# Side-chain changes in a minibinder against Prolactin-2

The target was Prolactin-2 from *Oreochromis mossambicus*.

Target sequence: VPINDLIYRASQQSDKLHALSSMLTQELGSEAFPIDRVLACHTSSLQTPTDKEQALQVSESDLLSLARSLLQAWSDPLEVLSSSTNVLPYSAQSTLSKTIQKMQEHSKDLKDGLDILSSKMGPAAQTITSLPFIETNEIGQDKITKLLSCFRRDSHKIDSFLKVLRCRAANMQPQVC

Starting binder sequence: MSFYDSLNNPDDLLAAALWLLLLAVSEDDEDLAEEYIEEAREAYRRSGLDNADDLRDELRRRRGDEGEEVFRRFMRR

In silico complex, binder last:
């Protein structure tokens, strides 16, 4: 199995993950307060490229390490979200619960694929930065909305990093990748 | 490691096959799910392994009945 085929499939999964996260935030957005643009997510201490120009200057191994670190950091919060659906608007509880479960599955599947890739890309790619999540039993709708907004931002980052990897694996022009 | 390299180690090929089958379980598009299953068959074939019990067991462990159904589809060819 070619490595670039695995990168292609991983990039498809990151696109789906980001699309699911966008669907959830859109579905809740009309009934939620706007999220502060200086959003303090549990992942904010991880320094990441903020745009394509910065991402193009990051090595493949470091992009993979950042993506894996973000996915690892979301494992516990996604479980909290999936177990907290009873605080969501009743009319949307079934759909939101199903979408959150899909996000959990896609996030785990994506990380599994990136773990395979990292095993072949050296110790820098295998490094995961710990980003602990303080779990609470008192999750209300405002906290869920914050978590979903944070996850949408991070899933967009993950998707962007994997698109850069996909571009480089396709041997496209180096200045564009 | 070059992006042009291929997985050749039997354990790596088995891991890739498992991963593709997990993607198939989660996939709503049936044509794409079948694409994943066929790619998993090729990875498994190239591994040279003749024991798929580990794939079945892990698919069942992680996805239950849906994982086992995808494993049955994988084995039909």
């Amino acid at each position: 199995v070619p490595i670039n085929d695995l990168i292609y499939r991983a990039s498809q999964q990151s696109d789906k993950l980001h699309a699911l996260s966008s669907m959830l935030t859109q579905e809740l957005g009309s009934e939620a307060f706007p999220i502060d643009r200086v959003l303090a997510c549990h992942t904010s201490s991880l320094q990441t490229p903020t745009d394509k120009e910065q991402a193009l200057q990051v090595s493949e191994s470091d992009l993979l390490s950042l993506a894996r670190s973000l996915l690892q950091a979301w494992s516990d919060p996604l479980e909290v979200l999936s177990s907290s659906t009873n605080v969501l608007p009743y009319s949307a509880q079934s759909t939101l619960s199903k979408t959150i479960q899909k996000m959990q599955e896609h996030s785990k599947d994506l990380k599994d694929g990136l773990d395979i890739l990292s095993s072949k890309m050296g110790p820098a790619a295998q490094t995961i930065t710990s980003l602990p999540f303080i779990e609470t039993n008192e999750i209300g709708q405002d906290k869920i909305t914050k978590l979903l907004s944070c996850f949408r931002r991070d899933s967009h980052k993950i998707d962007s990093f994997l698109k850069v990897l996909r571009c480089r694996a396709a041997n496209m022009q180096p200045q564009v990748c | 490691m070059s992006f042009y390299d291929s997985l050749n180690n039997p354990d790596d090929l088995l891991a890739a096959a498992l991963w593709l089958l997990l993607l198939a379980v989660s996939e709503d598009d049936e044509d794409l799910a079948e694409e994943y299953i066929e790619e998993a068959r090729e990875a498994y074939r190239r591994s040279g392994l003749d024991n798929a019990d580990d794939l079945r067991d892990e698919l069942r462990r992680r996805r239950g009945d849906e994982g086992e159904e995808v494993f049955r589809r994988f084995m039909r060819r």

All structures and binding outcomes were computed, not measured.

## Trial 1

The combined effect of binder changes Y4F, L22F, D53S and V70I on predicted binding was, in a word, negative. Without its hydroxyl, binder residue 4 lost a hydrogen bond to target N171 and rested against R168 and A169 instead. Binder F22 only grazed the target, and positions 53 and 70 made no lasting contact. The lost bond may have contributed, but no change was tested alone. The starting design was kept.

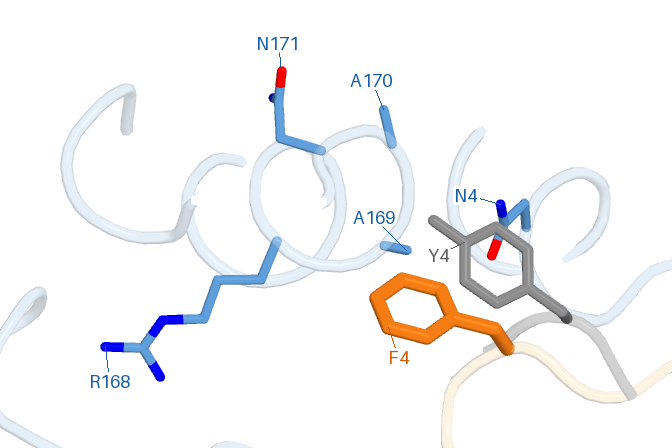
Y4F near target R168, A169 and N171, with the old side chain gray, the new one orange and target residues blue. Only one of the repeated predictions is pictured each time, with dashes for its possible hydrogen bonds; a bond that most other predictions lack is treated as absent in the text.

## Trial 2

M1W, S26Y, L32Y and R62K appeared to hurt predicted binding severely and were discarded. Binder K62 did not keep arginine's salt bridge to target D112, and binder Y26 lay against target E105 and D109 without serine's hydrogen bond to D109. Binder residue 1 exchanged target K120 for E60. Losing polar bonds to the target's acidic patch was a plausible cause.

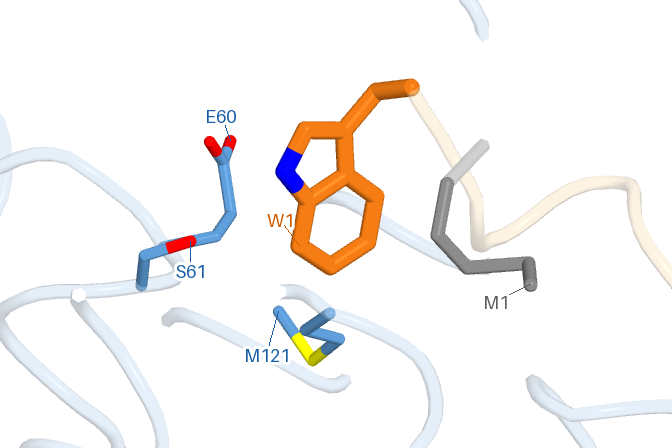
M1W near target E60 and M121, with the old binder laid onto the new pose.

## Trial 3

The computed effect of D5W, A15M, D28W and R46L was strongly unfavorable, and the starting design remained the best so far. Binder W28 still touched target K102 but had no charge to form a salt bridge. Binder W5 kept its backbone hydrogen bond to target I3. Binder M15 stayed against target I116, while binder W19 lost that contact, possibly through crowding.

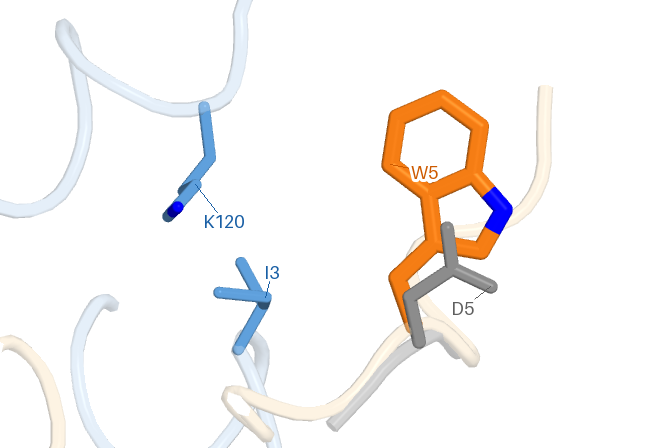
D5W near target I3 and K120.

## Trial 4

S6F, A15I, A16M and L22K were predicted to weaken binding and were dropped. Binder F6 reached target I3, L117 and K120, binder M16 met target V1 and L6, and binder K22 formed a salt bridge with target D112. These gains did not explain the result, although elsewhere binder F3 lost target E60 and R168, and binder M1 lost target K120.

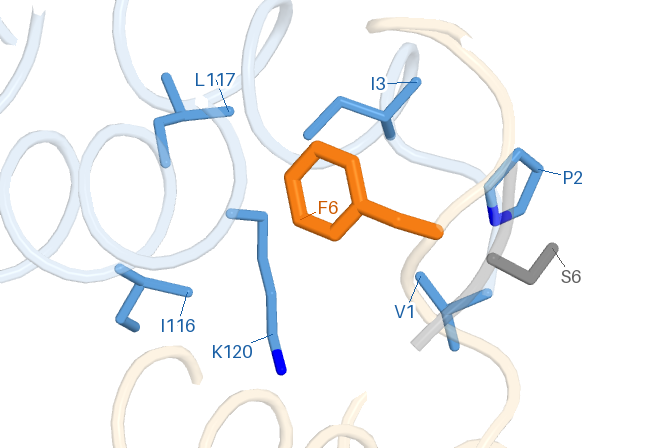
S6F near target I3, L117 and K120.

## Trial 5

With S6D, L22Y and R63K, predicted binding was better, and this became the best design so far. Binder D6 settled against target P2, which serine had only brushed. Binder K63 preserved the salt bridge to target D109, and binder Y22 remained peripheral. Elsewhere, binder A16 gained target L6. Binder M1 and F3 lost the same contacts as in trial 4, so those losses alone were unlikely to explain that earlier decline.

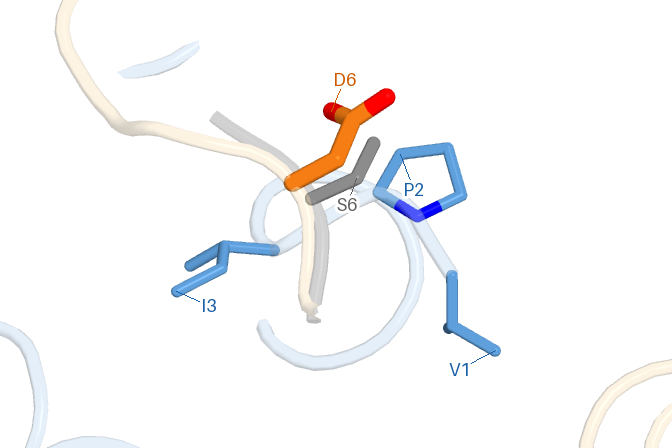
S6D near target V1, P2 and I3.

## Trial 6

M1S, W19N, D28Y and R62Y seemed to damage modelled binding greatly and were rejected. No reliable pose emerged, so new contacts could not be assigned. Binder W19 had lain against target L6, R9, A10, D112, G113 and I116 and hydrogen-bonded to the D109 backbone. Asparagine was probably too small and polar to replace it. The charges behind binder D28's salt bridge to target K102, and binder R62's to target D109 and D112, were also removed.

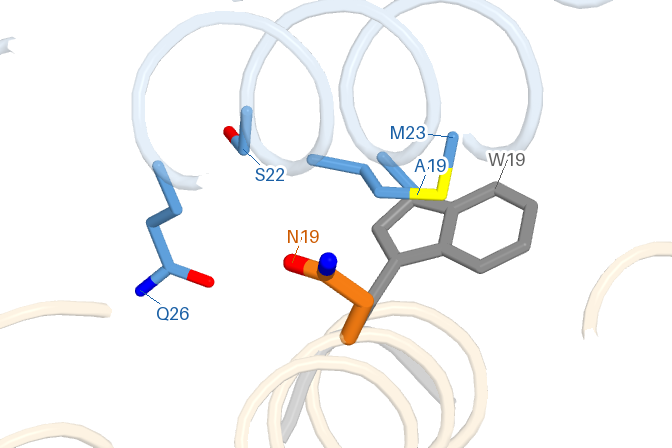
W19N with target A19, S22, M23 and Q26, the old binder laid onto the new pose.

## Trial 7

For W19I, Y22K, L32Q and E39Q, the predicted effect was highly unfavorable, and none was retained. Again the binder could not be placed with confidence. Isoleucine kept binder position 19 hydrophobic but lacked tryptophan's broad ring and hydrogen-bond donor, suggesting that hydrophobicity was insufficient. E39Q also removed a charge that had paired with target R9.

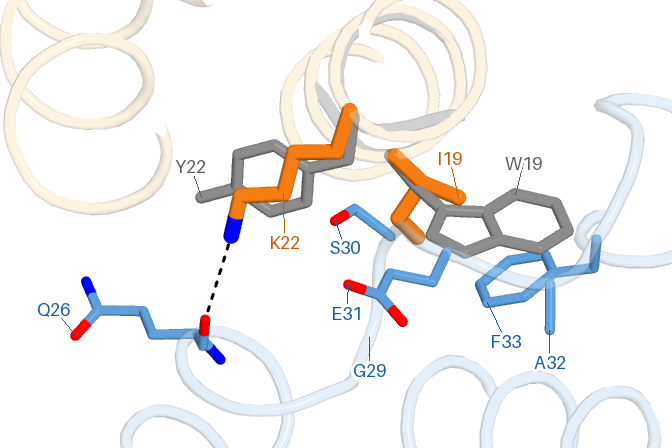
W19I and Y22K with target Q26, S30, E31 and F33, the old binder laid onto the new pose.

## Trial 8

F3L, L7A, A16L and W19A sharply weakened predicted binding, leaving the trial 5 design in place. The pose was uncertain. Binder L7 had contacted target V1, I3, L6 and K120, next to the surface covered by binder W19. Shortening both to alanine probably removed much of the hydrophobic center of the interface.

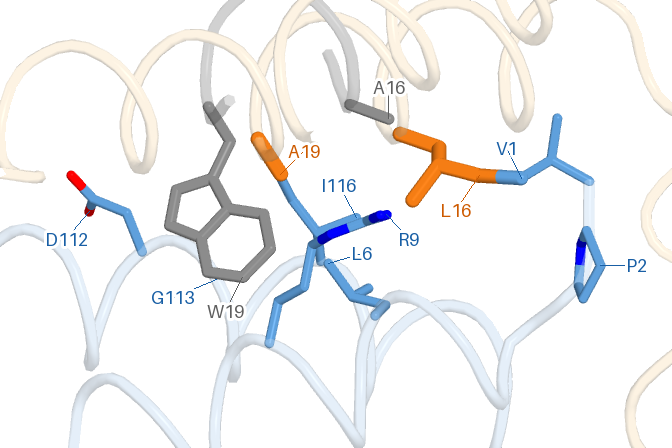
W19A and A16L with target V1, L6, R9, G113 and I116.

## Trial 9

The prediction for S2A, F3L, L20F and S26A was one of improvement, and these changes were carried forward. Binder F20 reached target V1 and L6, whereas leucine had only skimmed R9. Binder A26 gave up the hydrogen bond to target D109, while binder K63 gained a salt bridge to target E105. Binder positions 2 and 3 made little contact. The added aromatic packing was a plausible, though unisolated, source of the gain.

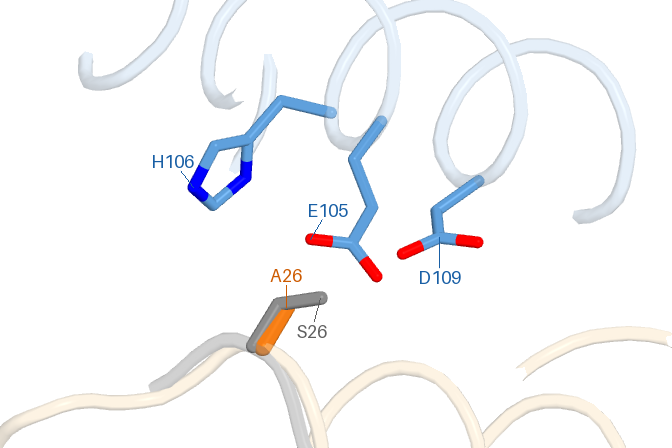
S26A near target E105, H106 and D109.

## Trial 10

A2S, W19Y, K63Y and V70I appeared to hurt computed binding and were not kept. Binder Y19 still touched target L6 and G113 and hydrogen-bonded to Q13, but lost R9, A10, D112, I116 and the bond to the D109 backbone. Binder Y63 replaced salt bridges to target E105 and D109 with packing and a hydrogen bond to D109. Either the smaller ring or the missing charge could have been responsible.

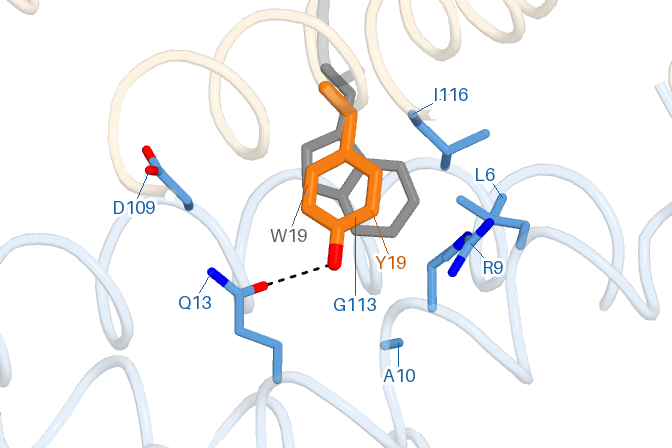
W19Y near target L6, Q13, D109 and G113.

## Trial 11

The predicted effect of M1S, D12L, Y44F and E66D was slightly favorable, making this the best design so far. Binder residue 12 traded its salt bridge with target K120 for packing against S119 and K120, whose long aliphatic stem can accommodate leucine. The other changed residues had no persistent target contact. Binder L3 also gained target E60 and M121, so the small benefit had no clear single source.

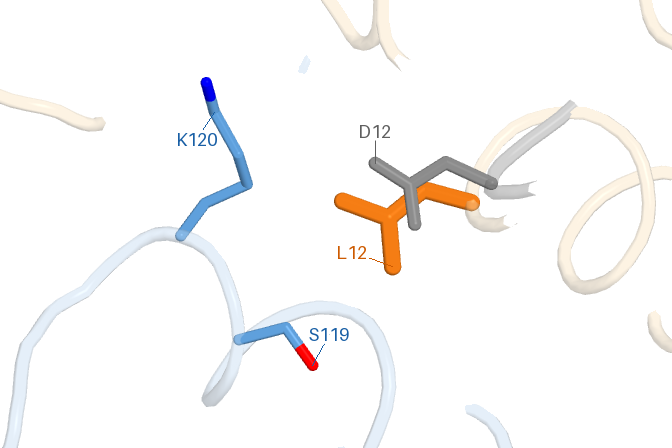
D12L near target S119 and K120.

## Trial 12

L3F, D6S, L7F and W19Y weakened modelled binding greatly and were discarded. The pose shifted, and the backbone hydrogen bonds from binder residues 5 and 7 to target I3 and V1 disappeared. Binder F7 touched only target I3 and I7, and binder Y19 again missed target R9, D112 and I116. Altering both hydrophobic anchors may have pulled the binder's loop out of register.

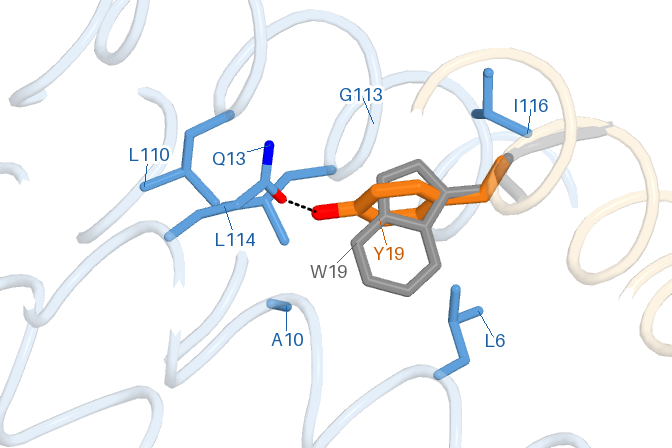
W19Y near target L6, A10, Q13 and L114, with the old binder laid onto the new pose.

## Trial 13

D6N, Y22I, R46A and A52P were, in a word, neutral for predicted binding, and were not adopted. Binder N6 and I22 kept their predecessors' contacts with target V1 and D109, respectively, while binder A46 and P52 made no stable contact. Binder K63 lost its salt bridge to target E105 without evident net cost.

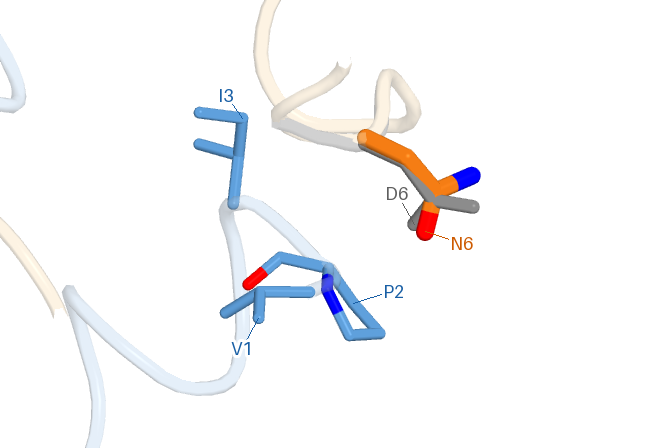
D6N near target V1, P2 and I3.

## Trial 14

L3F, L12D, Y22L and A26S seemed to leave predicted binding about the same, so the best design so far stood. Each restored a starting residue. Binder D12 regained its salt bridge to target K120, binder S26 regained its hydrogen bond to target D109, and binder F3 added target I7. Binder L22 loosened its contact with target D109, and binder Y4 lost its bond to the target R168 backbone. These exchanges may have cancelled out.

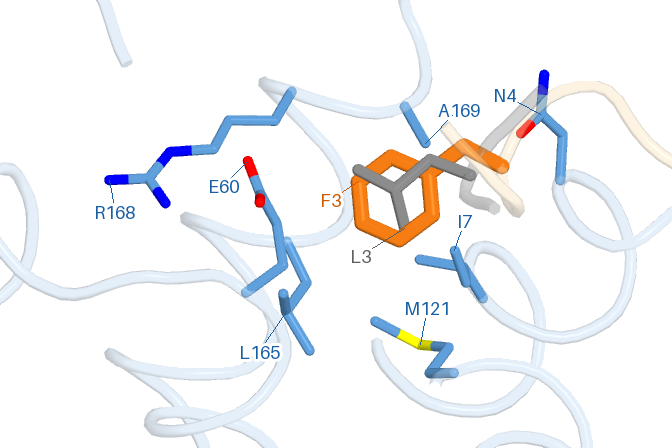
L3F near target I7, E60, M121, R168 and A169.

## Final design and target preferences

The trial 11 design was the best overall, with a confidently modelled interface and far better predicted binding than the start. It combined the changes from trials 5, 9 and 11.

Final binder sequence: SALYDDLNNPDLLLAAALWFLYLAVAEDDEDLAEEYIEEAREAFRRSGLDNADDLRDELRRRKGDDGEEVFRRFMRR

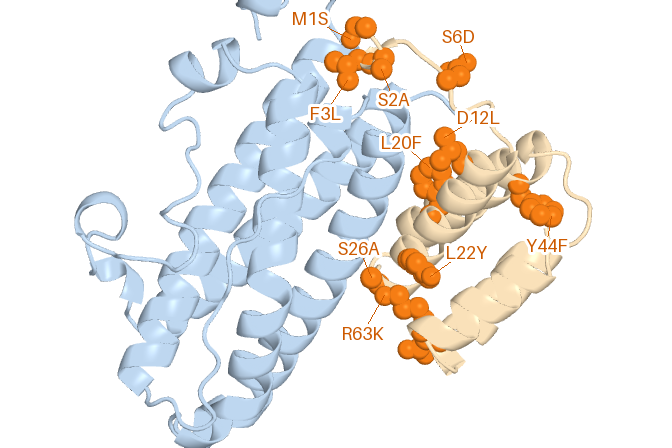
The final complex, with the target pale blue, the binder pale orange and side chains differing from the start as orange spheres.

The predictions favored tryptophan at binder position 19, spanning target L6, A10, G113 and I116, and leucine at binder position 7, in a loop whose backbone paired with target V1 and I3. Every design replacing either fared worse, although other changes always accompanied them. Phenylalanine at binder position 20 appeared to extend this hydrophobic center.

Around it, the favored designs held complementary charges: binder R62 and K63 faced target E105, D109 and D112, while binder E27 met target K16, binder D28 met target K102, and binder E35 and E39 met target R9. Binder positions 3, 12, 22 and 26 tolerated alternatives, and position 6 suited aspartate or asparagine. The predictions argued against shrinking the central tryptophan, disturbing the loop pairing, or placing bulky aromatics at the charged binder positions 28, 62 and 63.